Designing a minibinder against a Pediococcus head-tail connector protein

The binder covered a mostly helical surface of the Pediococcus head-tail connector protein, where a hydrophobic patch lay among charged and polar side chains. All structures and binding effects described here were computed from models, and none was measured.

Target sequence: MKNIPDDIYKAMNEMLHDSVRIPIGVDDGLLNQYLKASSSYVLTYTGTADTVINDDRFIFLCVELASFLYENRTTQVKDIPAPLKMVMDQLALNGFNSVKQEV

Starting minibinder, 86 residues: SPPLTLPQMPLKAFELDYRAGEAYKEGDLEALEEILEEAEELAEEYEEVIENDPGYSKPYADLAKNLIDDAIKGVRELIRRVEEAQ

A model of the two together, with the target as the first chain:
């Protein structure tokens, strides 16, 4: 993940542990694998990786998608939850809110 | 209605932002004002959630707050634009 600054990625990892309610030091390697997978997926899906890395929407998506995959790792999940898919689609269109993008 | 969890609050903010964009396309000021009220209520609920669940870290709490605040600012701007067009 060369496109995500180390400080942002570290914060995302801490947020992931928060989201799944697992303290730092427990399952670190496994959660990091899910975070890498989710980040790669979101970057590829949105096609806007270079312009969205510090975007709060991108950070939230990566964390919550990783959280979802981790919590459902023992089930056959076929689809990303509709609310997360909606946010990914909005980000792929280069904007959470067109008003914000114009400023 | 069941109370939202902290991760659900940015999802609600995104829904509100989407609905505001649709209402704006129609010039529907009444709908925009209703959406603003929902967004402001979400901000109030955020404070209660944070107070009642201290287990979330400051970075995550701040992220969620920023996303809610962005939705409020966005809806207010859309209202301003519709009012200017009248």
């Amino acid at each position: 993940m060369k496109n995500i600054p180390d400080d942002i990625y570290k914060a995302m990892n801490e947020m992931l542990h928060d989201s799944v309610r697992i303290p730092i030091g427990v399952d670190d390697g496994l959660l990091n694998q899910y975070l890498k997978a989710s980040s790669s997926y979101v970057l590829t899906y949105t096609g806007t990786a270079d312009t969205v890395i510090n975007d709060d929407r991108f950070i939230f998506l990566c964390v919550e998608l990783a959280s979802f995959l981790y919590e459902n790792r023992t089930t056959q999940v076929k689809d990303i939850p509709a609310p997360l898919k909606m946010v990914m689609d909005q980000l792929a269109l280069n904007g959470f809110n067109s008003v914000k993008q114009e400023v | 209605s069941p109370p939202l969890t902290l991760p659900q609050m940015p999802l609600k903010a995104f829904e509100l932002d989407y609905r505001a964009g649709e209402a704006y396309k129609e010039g529907d000021l009444e709908a925009l004002e209703e959406i603003l009220e929902e967004a402001e209520e979400l901000a109030e609920e955020y404070e209660e959630v944070i107070e009642n669940d201290p287990g979330y870290s400051k970075p995550y709490a701040d992220l969620a707050k920023n996303l809610i605040d962005d939705a409020i600012k966005g809806v207010r701007e859309l209202i301003r634009r519709v009012e200017e067009a009248q």

From its first helix, the binder laid P10, L11 and F14 against target F60, which also met L63 and L67 from the third helix. Binder Y60 rested on target M15, D18 and S19, and the preceding loop reached target D18 and R21.

Round 1 tried Y56L in that loop, where the tyrosine lay against target R21 and hydrogen-bonded to it. The variant was predicted to bind far more weakly than the starting design, which remained the running best. Leucine only grazed R21, and binder S57 lost its backbone hydrogen bond to target D18. A flat ring and a hydroxyl probably suited the arginine better than a short aliphatic branch.

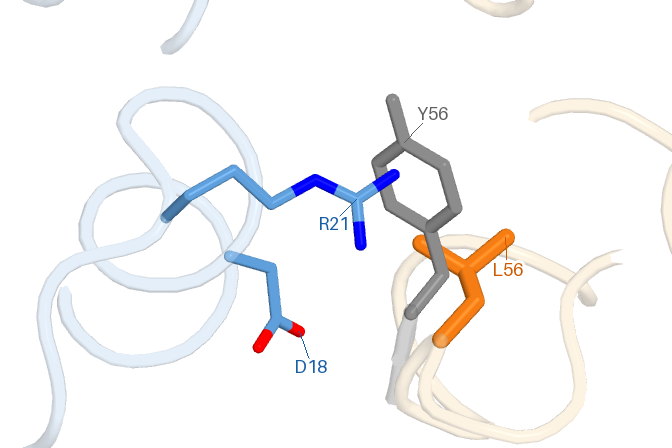
Y56L beside target D18 and R21, with the old side chain in gray, the new one in orange and target residues in blue. Dashes in these pictures mark polar contacts in a single prediction; the text follows the consensus of the predictions, so the two can differ.

Round 2 made A13L in the first helix, at an alanine with no lasting target contact. The prediction amounted to a large setback. The binder no longer settled into a reliable pose. Contacts did not explain this, though the larger side chain may have disturbed the binder's own packing.

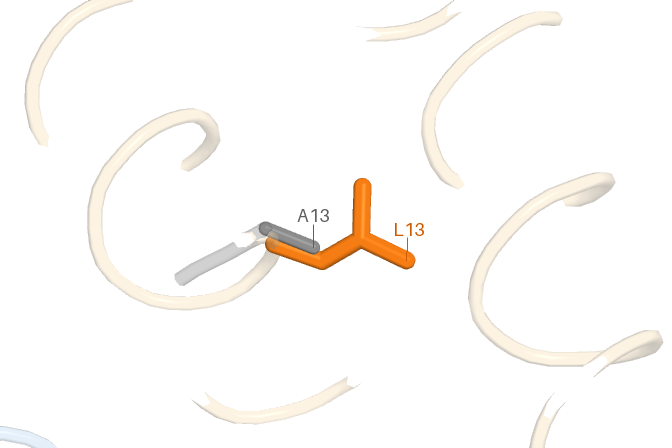
A13L, with no target residue near enough to draw.

Round 3 introduced A64H in the third helix, where the alanine had no steady hold on the target. This was likely a better binder, and it became the running best. The histidine brushed target F60 and E64. A polar ring could suit that border between aromatic and acidic surface, although such light contact left the reason uncertain.

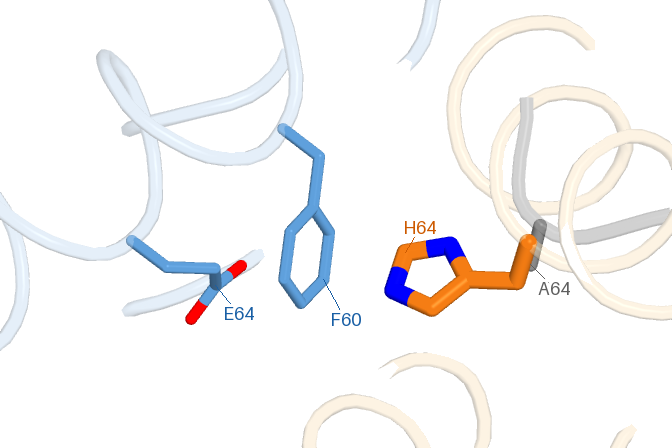
A64H beside target F60 and E64.

Round 4 tested Y60P, replacing the third-helix tyrosine that covered target M15, D18 and S19 and hydrogen-bonded to S19 and E64. The mutation was expected to leave the binder far less able to bind. No dependable pose emerged. Proline lacks the aromatic ring, the hydroxyl and a backbone NH, so it may have cost both contacts and helical geometry.

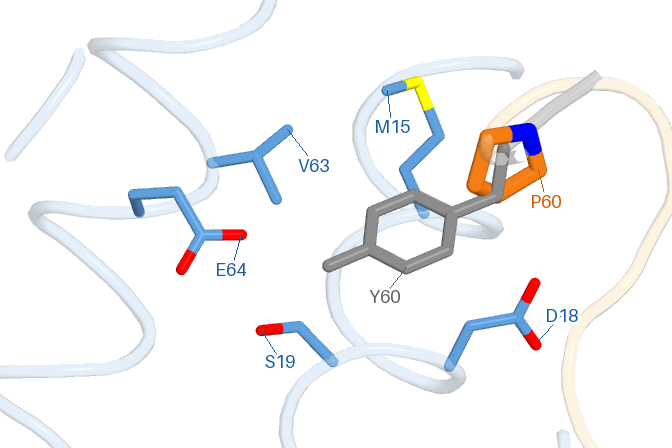
Y60P among target M15, D18, S19, V63 and E64.

Round 5 placed L11D in the first helix, where leucine nestled against target F60 and P83. The computed effect, judged against the running best, was a large reduction in binding. The variant could not be placed with confidence, probably because burying a carboxylate against nonpolar side chains strips away its water without offering a partner.

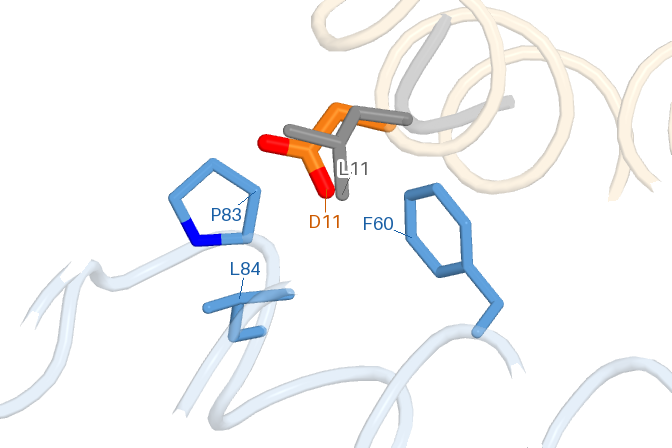
L11D laid onto the earlier design's pose, beside target F60, P83 and L84.

Round 6 made E22D, shortening a first-helix glutamate that had no regular partner on the target. Predicted binding was about on par with the running best, and the mutation was not kept. Aspartate also stayed clear, presumably preserving a charge that mattered little to the interface.

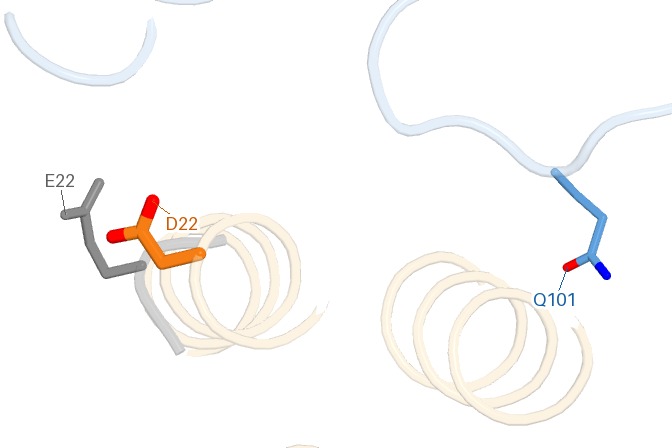
E22D with target Q101.

Round 7 tried Y56Q, exchanging the loop tyrosine that leaned on and hydrogen-bonded to target R21 for an amide. In the models, this was a setback. Glutamine only skimmed target D18 and R21, the pose shifted, and binder Y18 came to rest on target Q90. Hydrogen-bonding capacity alone apparently could not replace the ring.

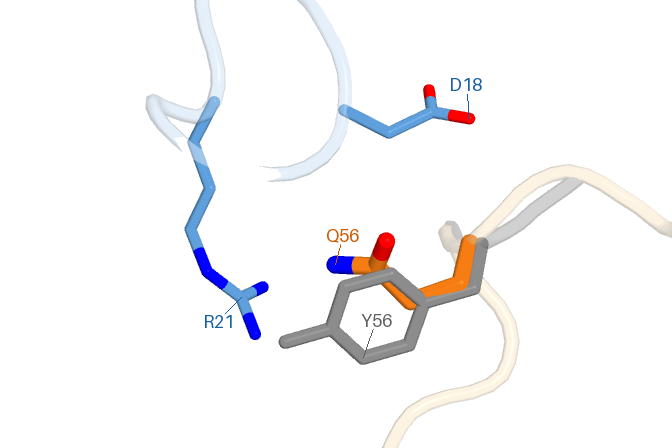
Y56Q beside target D18 and R21.

Round 8 repeated Y56L, now in the design carrying H64, again removing the tyrosine that engaged target R21. The result was likely a poorer binder than the running best. Leucine held no steady target contact. Together with the glutamine result, this suggested that the arginine was best served by a side chain offering both packing and a hydrogen bond.

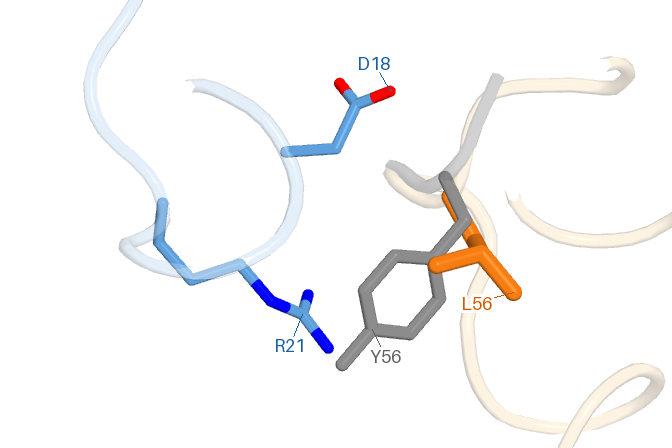
Y56L with target D18 and R21.

Round 9 made F14A in the first helix, removing a ring that sat against target R57, F60 and V87. The mutation was expected to leave the binder better able to bind, and it joined A64H in the running best. A14 formed a backbone hydrogen bond with target Q90, and binder L11 gained contact with target L84. The phenylalanine, for all its contacts, may have kept the helix from seating comfortably.

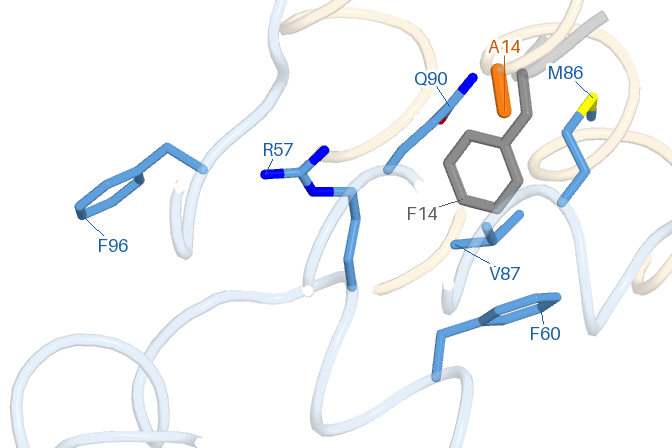
F14A among target R57, F60, M86, V87, Q90 and F96.

Round 10 tested P10V at a first-helix proline resting on target F60. The modelled effect on binding was roughly neutral, so proline stayed. Valine kept that contact, and binder P7 and H64 also settled against the ring. One compact nonpolar residue seemed to serve as well as another, and the added contacts brought no clear benefit.

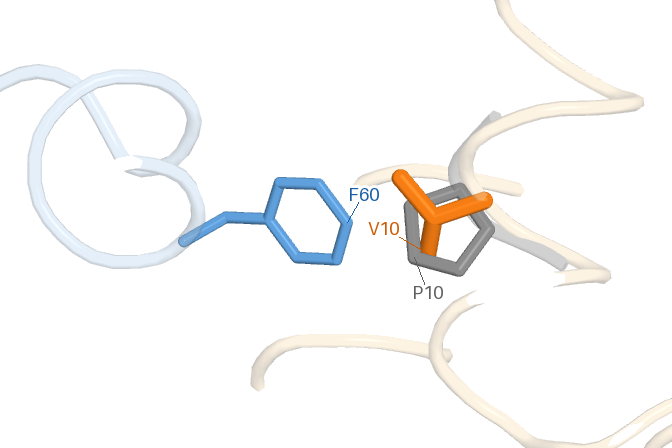
P10V beside target F60.

Round 11 tried P10F at the same proline, with its contact to target F60. This variant was predicted to bind more weakly than the running best. Phenylalanine reached target R57, F60 and V87, and binder P7 and H64 again met F60, but binder L11 lost target L84. The new ring touched the same residues that binder F14 once had, so it may have restored the obstruction.

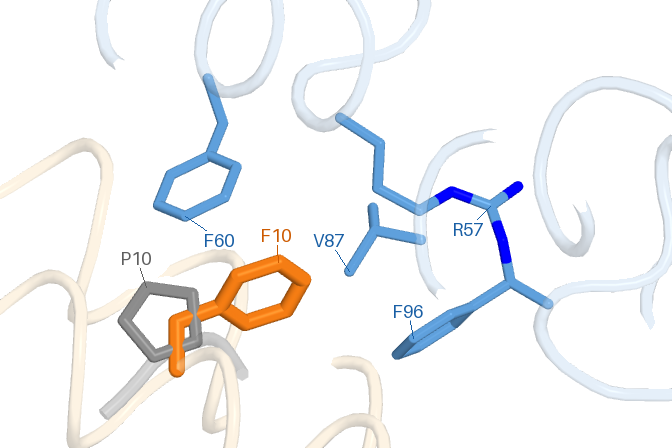
P10F among target R57, F60, V87 and F96.

Round 12 introduced Y60L, where tyrosine lay across target M15, D18 and S19 and hydrogen-bonded to target E64. The computed outcome was a large setback. Leucine kept the packing partners but not the hydrogen bond. Binder Y56 also let go of target R21, and binder S57 traded its backbone hydrogen bond to target D18 for simple packing, while binder H64 met target F60. Since helix-friendly leucine fared badly too, as proline had, the tyrosine itself probably anchored this region and positioned the loop.

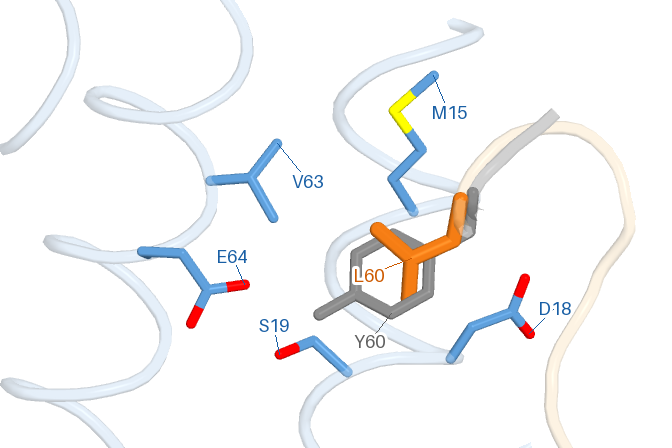
Y60L among target M15, D18, S19, V63 and E64.

Round 13 made L63Y at a third-helix leucine tucked against target D56, I59 and F60. This was likely a far poorer binder than the running best. The models gave no trustworthy pose, suggesting that the site could not accommodate a longer, rigid ring with a polar tip.

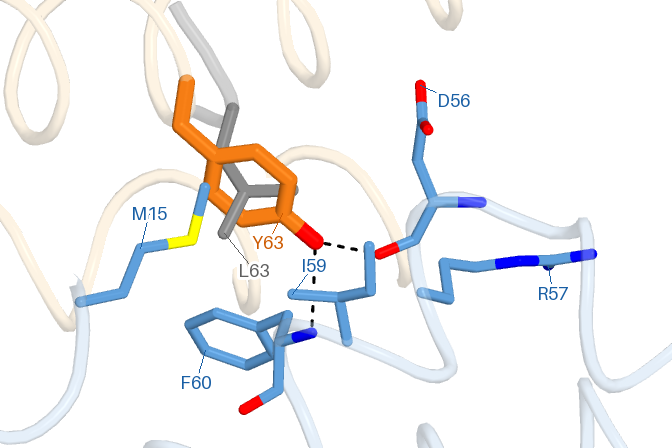
L63Y among target M15, D56, R57, I59 and F60.

Round 14 tested R81F late in the third helix, where arginine made only glancing contact with target E102 and V103. The binder was expected to remain about as able to bind, and arginine was retained. Phenylalanine found no lasting partner. The starting design's salt bridge to target E102 had already faded, so there was probably little to lose.

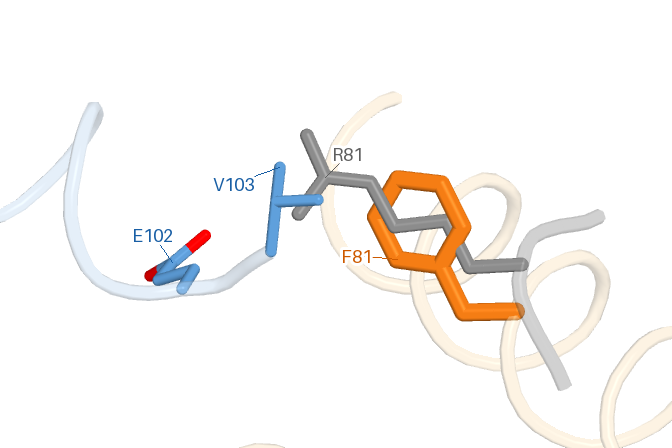
R81F beside target E102 and V103.

Round 15 tried M9L at a first-helix methionine with no consistent target contact. The predicted effect on binding was an improvement, and the mutation was carried into the running best. Leucine likewise stayed off the target, and binder S57 lost its backbone hydrogen bond to target D18. The contacts did not explain the gain, which may have arisen within the binder itself.

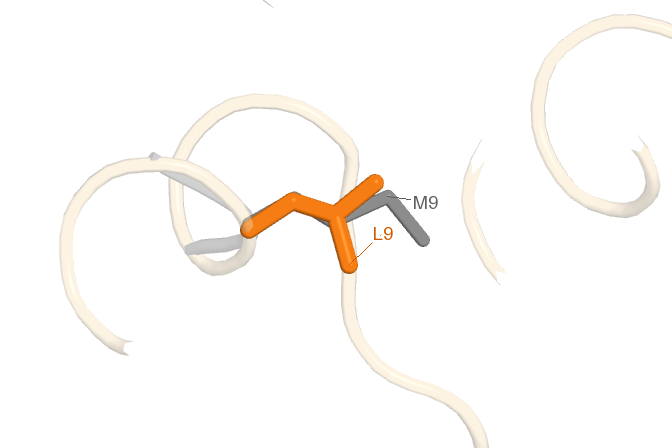
M9L, with no target residue close enough to show.

Round 16 made V75E, adding a charge at a third-helix valine that did not steadily engage the target. Expected binding was about level with the running best, which stayed unchanged. Glutamate found no stable target contact either, which probably explained the indifference.

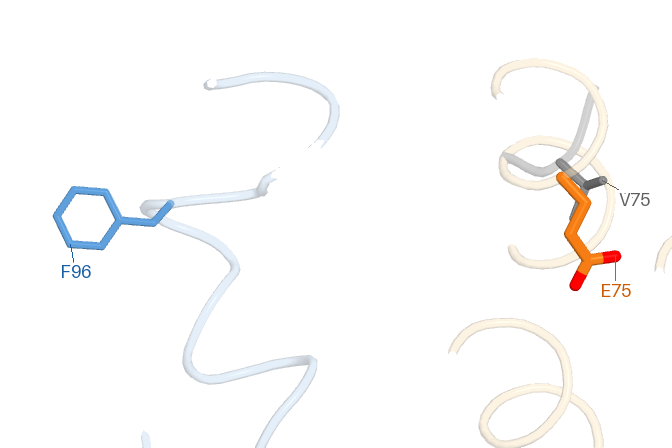
V75E with target F96.

The best design overall carried M9L+F14A+A64H. Its interface was modelled with confidence, and it was predicted to bind far better than the start.

Final sequence: SPPLTLPQLPLKAAELDYRAGEAYKEGDLEALEEILEEAEELAEEYEEVIENDPGYSKPYADLHKNLIDDAIKGVRELIRRVEEAQ

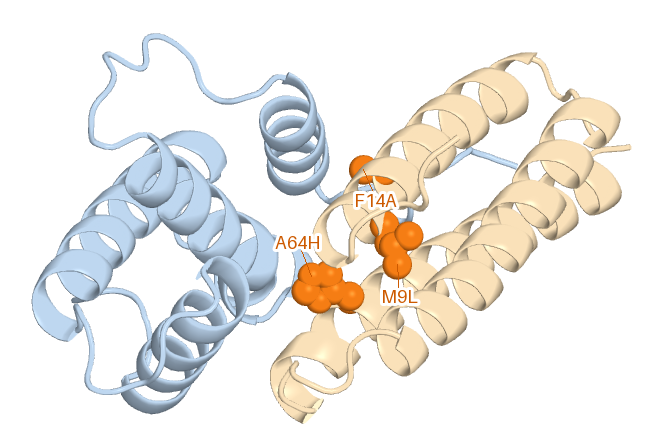
The whole final complex, with the target in pale blue, the binder in pale orange and the side chains of M9L+F14A+A64H as orange spheres.

Taken together, the predictions favored compact nonpolar side chains around target F60: proline or valine at binder position 10, leucine at 11 reaching target P83 and L84, and leucine at 63. On the polar side they favored tyrosine at binder position 60, spanning target M15, D18 and S19 and hydrogen-bonding to E64, and tyrosine at binder position 56 against target R21. Binder L67 on the hydrophobic patch and the salt bridge from binder D53 to target R21 persisted, but were never tested. The predicted gains came from alanine at binder position 14, histidine at 64 and, for unclear reasons, leucine at 9. The binder changes to avoid were an aromatic ring at 10, 14 or 63, leucine's bulk at 13, a negative charge at 11, and the loss of tyrosine at 56 or 60.